# Refining a minibinder against ribosomal protein L25

The target is 50S ribosomal protein L25 from Pseudochrobactrum.

Target sequence: MSEVKTLKAVKRERAGKGSSRALRNDGQIPAVIYGDKQPALSVAIDYKTVYYLIYGGGFKSTVFNIEVDGQIIKAQPKDYQMDRVKDTPLHVDFIRVA

Starting binder, 93 residues: SNYSKEEKKEKIAELKKLLTEKLGKEAVELFHKETTENYDEPDDAFVDFKEMMLEKALEKGKDQEPVASRINRLADPMMEMAELVIQLKKLNQ

Predicted starting complex, target first:
Amino acid sequence: MSEVKTLKAVKRERAGKGSSRALRNDGQIPAVIYGDKQPALSVAIDYKTVYYLIYGGGFKSTVFNIEVDGQIIKAQPKDYQMDRVKDTPLHVDFIRVA
Amino acid sequence: SNYSKEEKKEKIAELKKLLTEKLGKEAVELFHKETTENYDEPDDAFVDFKEMMLEKALEKGKDQEPVASRINRLADPMMEMAELVIQLKKLNQ
């Protein structure tokens, strides 16, 4: 049984050109929300929040209410990548839940 | 790694062949070019490349999930290639 939690995110423009490094330097990590036949949405999420969610257990089994610009997107983590040396989060894929 | 300059070039070619079979030549050449020109860290190169490919999929009206899944399965060889590319770039400076 999954638990529902709220997660704040900010829309961002995605473009290569070092954008993920800039987010990391600003205490954020990039994420993407896709699925449910809707366009992918690129967002930034607070690094510490994601860190504690991942290490607190149950991250991928949790359905999140992701707040983006005052709207709620219900989504569940599908995959994530960690820095191979530091074991810190780099990027998260969320899939929309209908 | 302890690879010589020539060994790095050989390993990059090997990884490019592997990745081309899974992602296609155009995508792998883009990844190689972007990594060479714009990145000092393999993880950043990988993450930004994934985001670029998802944007391209959206522009073409394609589902994003299969594209993300394919790239995520290849994260290790892609980051290994990026690391070697970055190391060679630093040796040539």
């Amino acid at each position: 049984m999954s638990e529902v939690k709220t997660l704040k995110a900010v829309k961002r423009e995605r473009a290569g050109k070092g954008s993920s490094r800039a987010l990391r330097n600003d205490g954020q990590i990039p994420a993407v929300i896709y699925g449910d036949k809707q366009p992918a949405l690129s967002v930034a999420i607070d690094y510490k929040t994601v860190y504690y969610l991942i290490y607190g257990g149950g991250f991928k089994s949790t359905v999140f209410n992701i707040e983006v610009d005052g709207q709620i997107i219900k989504a569940q983590p599908k995959d994530y990548q960690m820095d191979r040396v530091k074991d810190t989060p780099l990027h998260v894929d969320f899939i929309r839940v209908a | 790694s302890n690879y010589s300059k020539e060994e790095k070039k050989e390993k990059i070619a090997e990884l490019k062949k592997l990745l081309t079979e899974k992602l296609g030549k155009e995508a792998v050449e883009l990844f190689h070019k972007e990594t060479t020109e714009n990145y000092d860290e393999p993880d950043d190169a990988f993450v930004d490349f994934k985001e670029m490919m998802l944007e391209k999929a959206l522009e073409k009206g394609k589902d994003q999930e299969p594209v993300a899944s394919r790239i995520n399965r290849l994260a290790d060889p892609m980051m290994e290639m990026a690391e070697l590319v970055i190391q060679l770039k630093k040796l040539n400076q």

All structures and binding outcomes here are computational predictions, and none comes from an assay.

The binder docks mainly through helices 3 and 4. On helix 3, its Asp44, Glu51 and Glu55 pair with target Arg24, Arg12 and Arg14, respectively, while its Val47 and Leu54 rest on target strand residues His91 and Val32. On helix 4, its Glu65 pairs with target Lys78, and its Asn72 hydrogen-bonds to target Asp79, Gln81 and Asp93.

Substitutions are always in the binder. Each mutant is compared with the parent sequence, the best design so far, which stays in place unless a mutant improves on it.

## p.Tyr39Phe, p.Asp44Asn, p.Lys50Arg and p.Glu65Asp

These substitutions leave a much weaker predicted binder. Loop residue Phe39 loses tyrosine's hydrogen bond to target Gly18, and neutral Asn44 cannot form the salt bridge with target Arg24. Arg50 and Asp65 keep their salt bridges but shed other contacts, so preserving charge does not guarantee preserving fit.

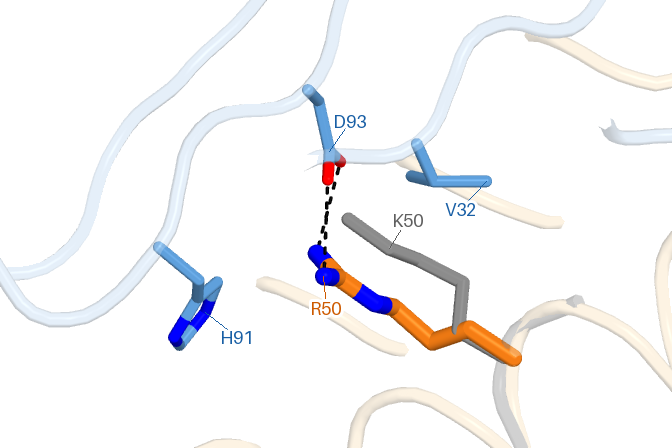
Binder p.Lys50Arg near target Val32, His91 and Asp93, with the old binder overlaid on the new pose: old side chain gray, new orange, target residues blue. Each close-up shows one of several predicted models, with close polar atoms joined by dashes; the text counts only contacts that most of the models share.

## p.Tyr39Met, p.Glu51Met, p.Glu65Pro and p.Ala68Val

With these changes, the computed outcome is a steep decline, and no reliable docking emerges. The salt bridges from positions 51 and 65 are no longer possible, and proline may disturb helix 4.

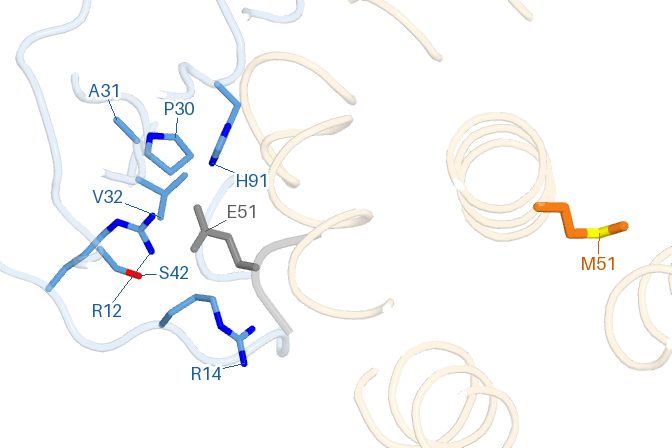
Binder p.Glu51Met, overlaid on the parent pose, near target Arg12, Ser42 and His91.

## p.Glu51Tyr, p.Met52Tyr, p.Glu65Gln and p.Glu80Tyr

Following these substitutions, the complex is predicted to be far less stable. The acids facing target Arg12 and Lys78 are gone, while positions 52 and 80 had little or no target contact. With placement uncertain, the cause remains open.

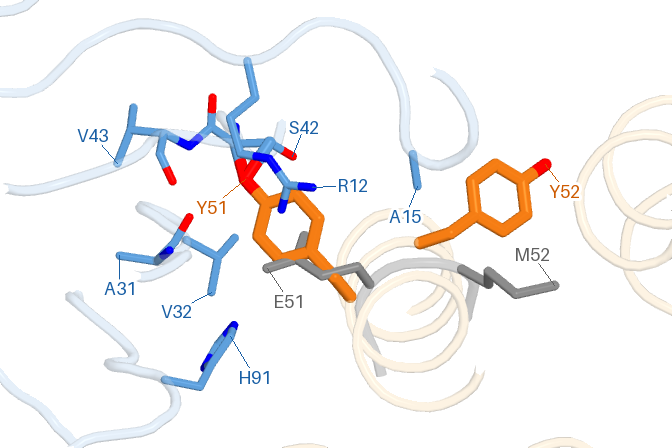
Binder p.Glu51Tyr and p.Met52Tyr near target Arg12, Ala15 and Ser42.

## p.Glu34Met and p.Asp76Tyr

Upon this pair of substitutions, the complex is expected to form more readily. On helix 4, Asp76 only grazed target Arg84; the larger Tyr76 lies against it and hydrogen-bonds to the target's Met82 backbone. Met34, on helix 2, makes no lasting target contact, though neither change is tested alone. Both enter the parent sequence.

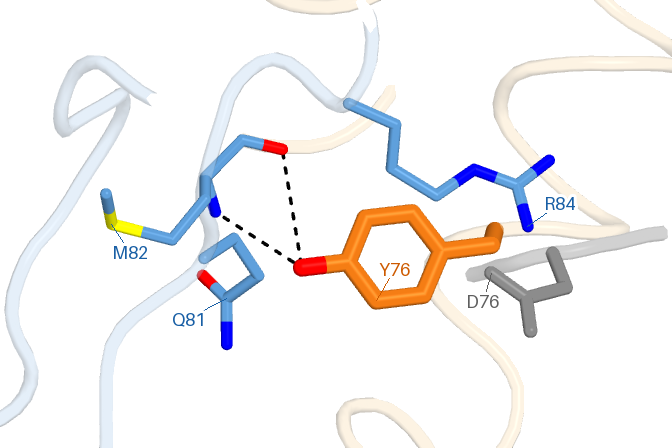
Binder p.Asp76Tyr near target Gln81, Met82 and Arg84.

## p.Tyr39Phe, p.Phe46Met, p.Glu51Tyr and p.Ala68Ser

Modeling suggests that this mutant loses much of its affinity, and it finds no convincing position. The substitutions alter side chains that rested on target Gly16, Gln81, Val32 and Tyr34, respectively, so several small disruptions may add up.

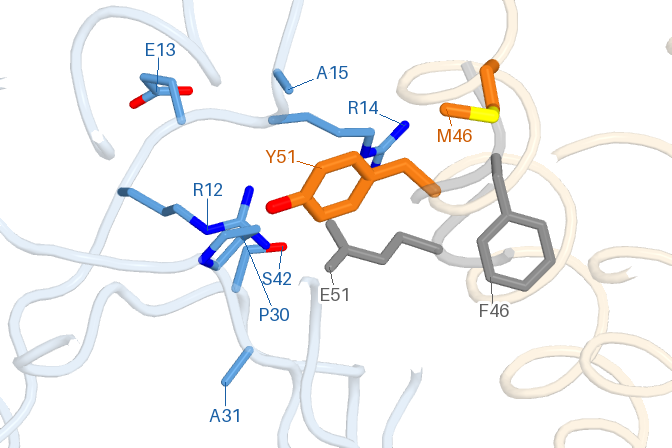
Binder p.Glu51Tyr and p.Phe46Met, overlaid on the parent pose, with target Arg12, Pro30 and Ser42.

## p.Asn38Asp and p.Glu51Tyr

These substitutions leave a binder predicted to be about equally good. Tyr51 trades glutamate's salt bridge and hydrogen bonds for packing against target Ala40 and Ser42, while loop residue Asp38 just brushes target Lys17. Position 51 apparently can do without its charge.

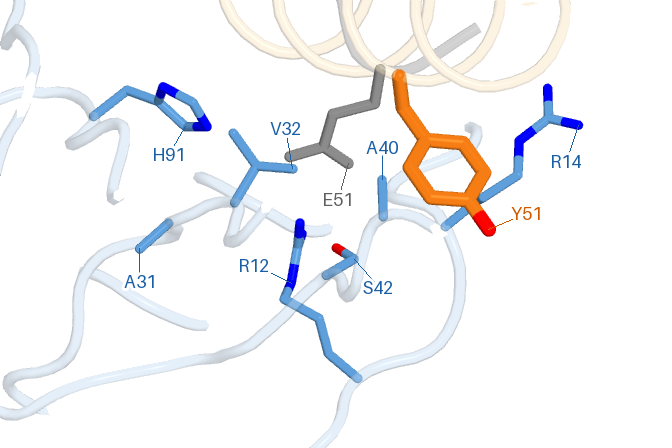
Binder p.Glu51Tyr near target Arg12, Ala40 and Ser42.

## p.Asp44Phe, p.Glu51Asp, p.Leu54Met and p.Tyr76Gly

Here the modeled outcome is a decline, and the binder shifts. Phe44 gives up hydrogen bonds to target Ser20 for broader packing. Shorter Asp51 loses target Val32 and Ser42, Met54 loses target Ala40, and Gly76 has no side chain to reach target Met82.

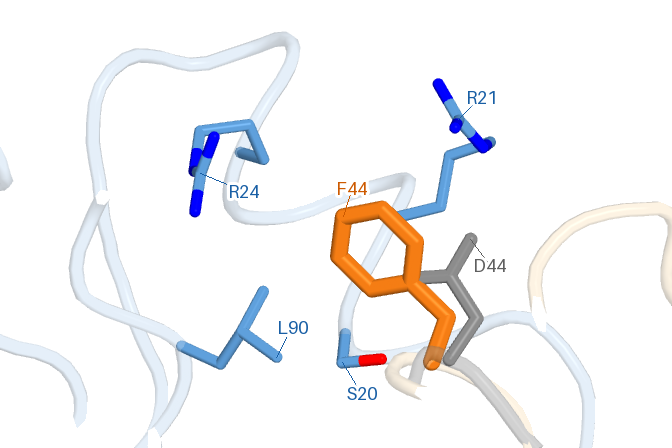
Binder p.Asp44Phe near target Ser20, Arg21 and Arg24, with the old binder overlaid on the new pose.

## p.Glu51Leu and p.Glu65Asp

Following these changes, the computed complex is much less stable, with no dependable binding geometry. Leucine cannot reproduce glutamate's polar contacts, and the shorter Asp65 may fit less well against target Lys78 and Ile95.

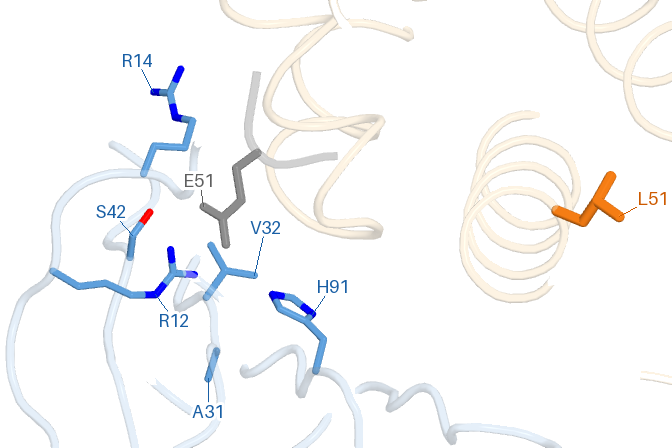
Binder p.Glu51Leu, overlaid on the parent pose, near target Arg12, Val32 and His91.

## p.Thr35Ile, p.Thr36Val, p.Val47Phe and p.Tyr76Asp

The complex is predicted to form about as readily as before. Phe47 extends valine's contact with target His91 to Gln81 and Leu90, but binder Lys50 loses its hydrogen bonds there. Asp76 replaces tyrosine's contacts with a salt bridge to target Arg84, and positions 35 and 36 stay off the interface. Gains and losses may cancel.

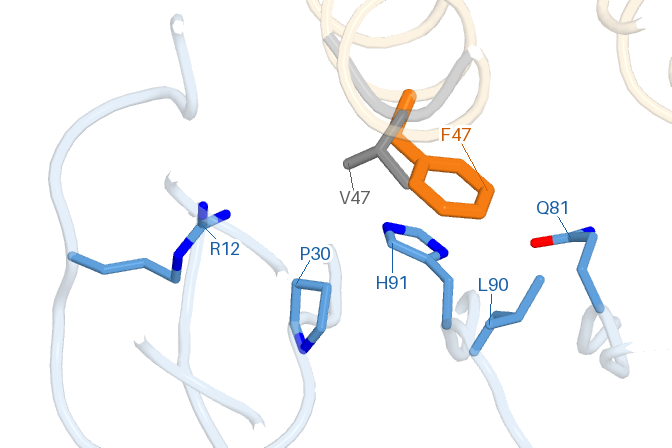
Binder p.Val47Phe near target Gln81, Leu90 and His91.

## p.Asp40Glu, p.Lys50His, p.Glu51Leu and p.Glu55Arg

Modeling suggests a large loss of affinity, without a trustworthy docked structure. Mostly neutral histidine is a poor stand-in for lysine opposite target Asp93, and Arg55 would put positive charge beside its former partner, target Arg14.

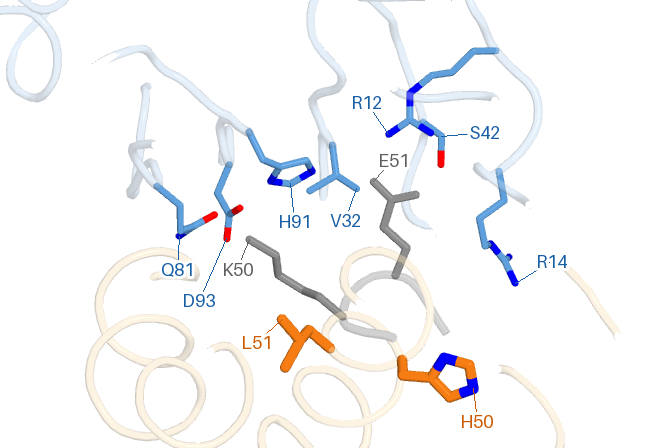
Binder p.Glu51Leu and p.Lys50His, overlaid on the parent pose, near target Arg12, His91 and Asp93.

## p.Asp48Asn, p.Leu58Thr, p.Ala68Ile and p.Tyr76Gln

These substitutions leave predicted binding roughly unchanged. Asn48 retains the hydrogen bond to the target's Ala15 backbone, and Gln76 still leans on target Arg84. Smaller Thr58 covers less of the target loop around Pro39, while larger Ile68 adds contact with target Asp93.

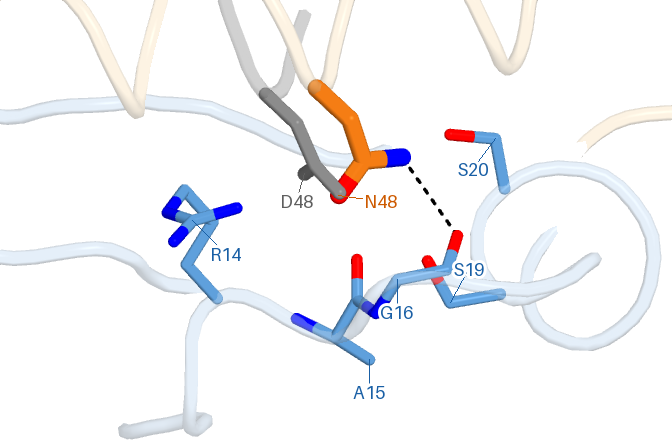
Binder p.Asp48Asn near target Arg14, Ala15 and Gly16.

## p.Asn38Gly, p.Val47Phe, p.Glu51Val and p.Glu55Gln

With these changes, the computed outcome is an improvement. Phe47 now spreads across target Pro30, Ala31, Val32 and His91. One helical turn away, Val51 drops glutamate's polar contacts but keeps touching target Val32, perhaps leaving room for the ring.

Gly38 forms a backbone-to-backbone hydrogen bond with target Lys17, and Gln55 exchanges its salt bridge for a hydrogen bond to the target's Ala40 backbone. Binder Tyr39 also gains a hydrogen bond to target Arg14. The contributions cannot be separated, and all four substitutions join the parent sequence.

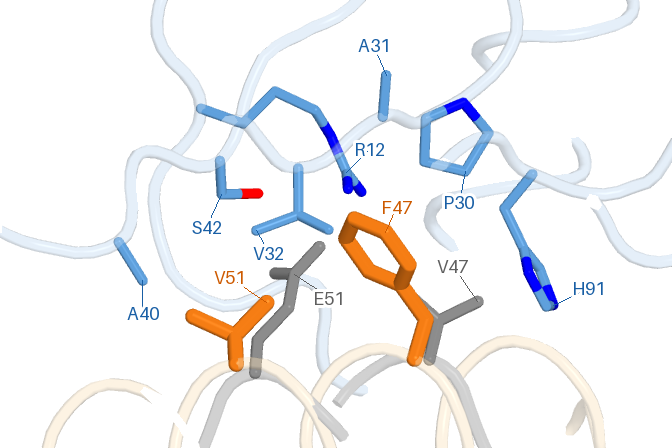
Binder p.Val47Phe and p.Glu51Val near target Pro30, Ala31, Val32 and His91.

## p.Met34Leu, p.Tyr39Ala, p.Asn72Asp and p.Met79Glu

Following these substitutions, the predicted complex is far less stable and its arrangement uncertain. Asp72 would face target Asp79 and Asp93 with like charge and without asparagine's hydrogen-bond donor. The tyrosine that bonded to target Arg14 and the methionine that touched target Leu90 are also gone.

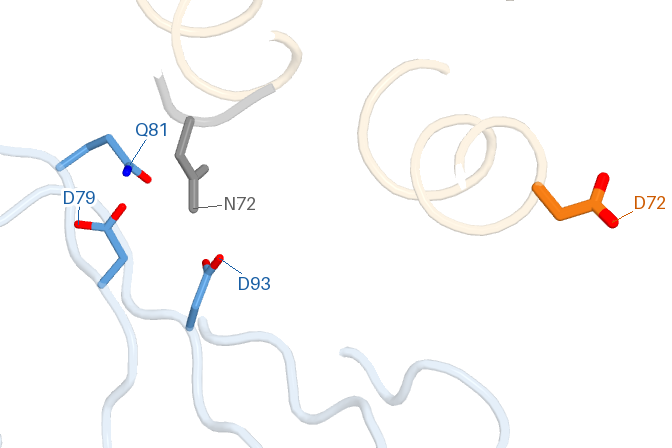
Binder p.Asn72Asp, overlaid on the parent pose, near target Asp79, Gln81 and Asp93.

## p.Tyr39Val and p.Ala75Asn

Upon these substitutions, the complex is expected to form much less readily, and no clear docking appears. Valine lacks tyrosine's reach and hydroxyl, while asparagine may crowd target Gln81 where alanine fitted.

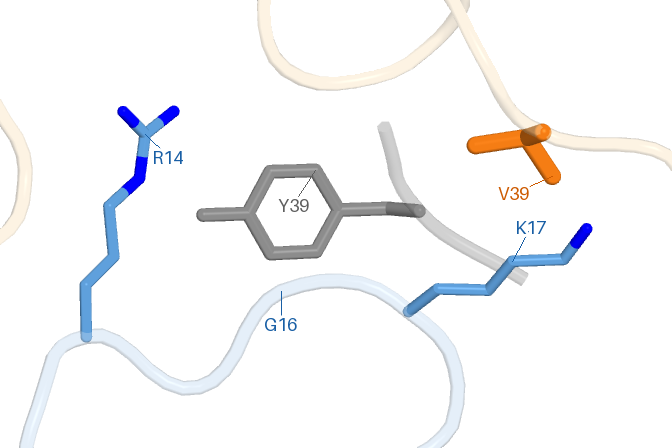
Binder p.Tyr39Val, overlaid on the parent pose, near target Arg14, Gly16 and Lys17.

## p.Tyr39Trp, p.Phe47Val, p.Gln55Met and p.Ala75Ile

Modeling suggests that affinity falls sharply, leaving the binder's position unresolved. Val47 removes the ring from the patch around target Pro30, and Met55 lacks the amide that bonded to target Ala40. Trp39 and Ile75 add bulk that may not fit.

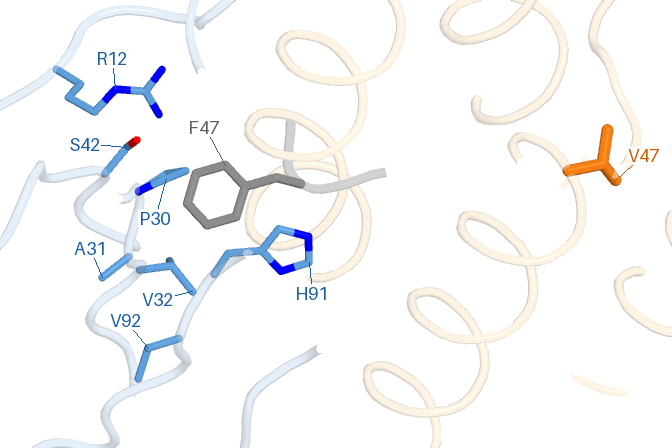
Binder p.Phe47Val, overlaid on the parent pose, near target Pro30, Val32 and His91.

## p.Gly38Lys, p.Phe47Ile, p.Gln55Glu and p.Tyr76Asp

These substitutions leave a weaker predicted binder. Ile47 no longer reaches target Ala31 or Val32, and Lys38 loses the backbone bond to target Lys17. Glu55 and Asp76 form salt bridges with target Arg14 and Arg84, which apparently do not repay the lost packing and backbone hydrogen bonds.

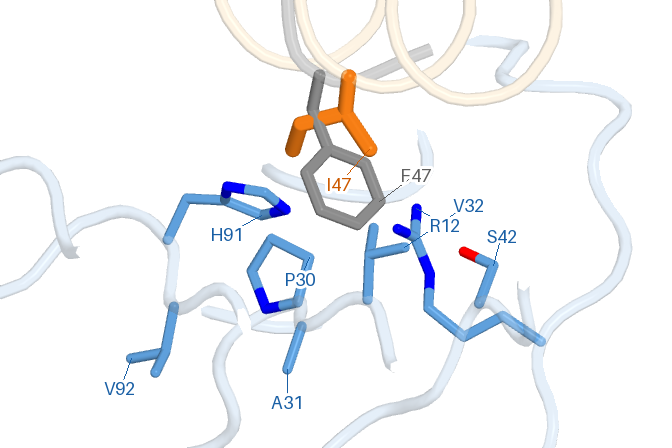
Binder p.Phe47Ile near target Pro30, Ala31, Val32 and His91.

## p.Asp43Val, p.Asp48Tyr, p.Lys50Arg and p.Asn72His

The modeled outcome of these changes is a large decline. Val43 forfeits a salt bridge with target Arg24, and Tyr48 loses hydrogen bonds to the target's Ala15 and Gly16 backbone. Arg50 switches its hydrogen bond from target Gln81 to His91, while His72 drops the one to target Asp93.

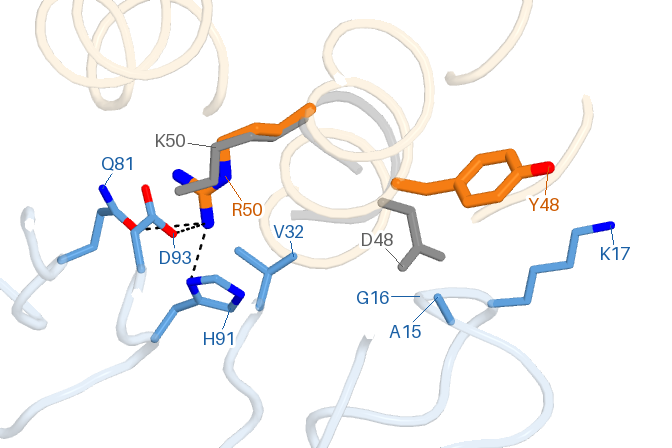
Binder p.Asp48Tyr and p.Lys50Arg near target Ala15, Lys17, His91 and Asp93.

## p.Asp43Glu, p.Asp48Asn, p.Leu54Arg and p.Ala68Leu

Following these substitutions, the complex is predicted to be much less stable. Glu43 loses target Leu90, and Asn48 loses its backbone hydrogen bonds. Arg54 and Leu68 both reach target Asp93, but Arg54 brings charge onto the nonpolar surface of target Val32 and Tyr34, a plausible cost despite its new salt bridge.

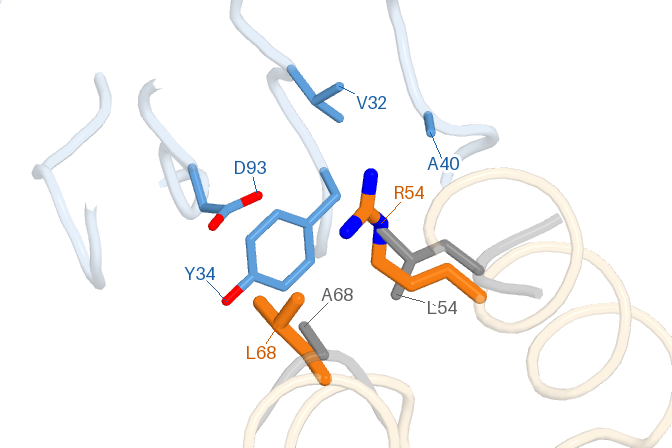
Binder p.Leu54Arg and p.Ala68Leu near target Val32, Tyr34 and Asp93.

## The resulting design

The best design carries p.Glu34Met, p.Asn38Gly, p.Val47Phe, p.Glu51Val, p.Glu55Gln and p.Asp76Tyr. It is predicted to bind far better than the starting binder, with a confidently modeled interface.

Final sequence: SNYSKEEKKEKIAELKKLLTEKLGKEAVELFHKMTTEGYDEPDDAFFDFKVMMLQKALEKGKDQEPVASRINRLAYPMMEMAELVIQLKKLNQ

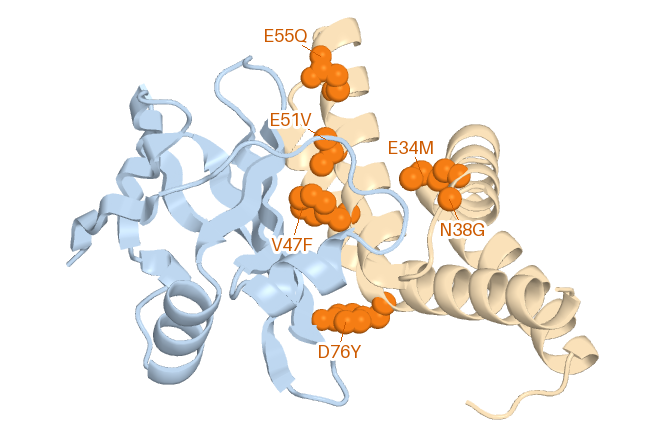
The final complex, target pale blue and binder pale orange, with side chains that differ from the start as orange spheres.

## What this target wants

The predictions favor nonpolar packing from helix 3 onto the target's strands: an aromatic ring at binder position 47, a compact valine beside it at 51, and leucine at 54.

Around this, they favor closely fitted polar groups. Binder Lys50 and Asn72 engage the target's Gln81 and Asp93, and binder Glu65 meets target Lys78. Binder Gly38, Tyr39, Asp44 and Asp48 hold the target stretch from Arg14 to Ser20, while binder Gln55 bonds to the backbone of target Ala40. Binder Tyr76 suits target Met82 and Arg84, although some mutants replace it without net predicted loss.

The predictions discourage replacing binder Tyr39, Lys50, Glu65 or Asn72, enlarging Ala75, or putting charge at position 54, though each was tried only alongside other substitutions. They also caution against accepting a new salt bridge at the expense of packing and backbone hydrogen bonds.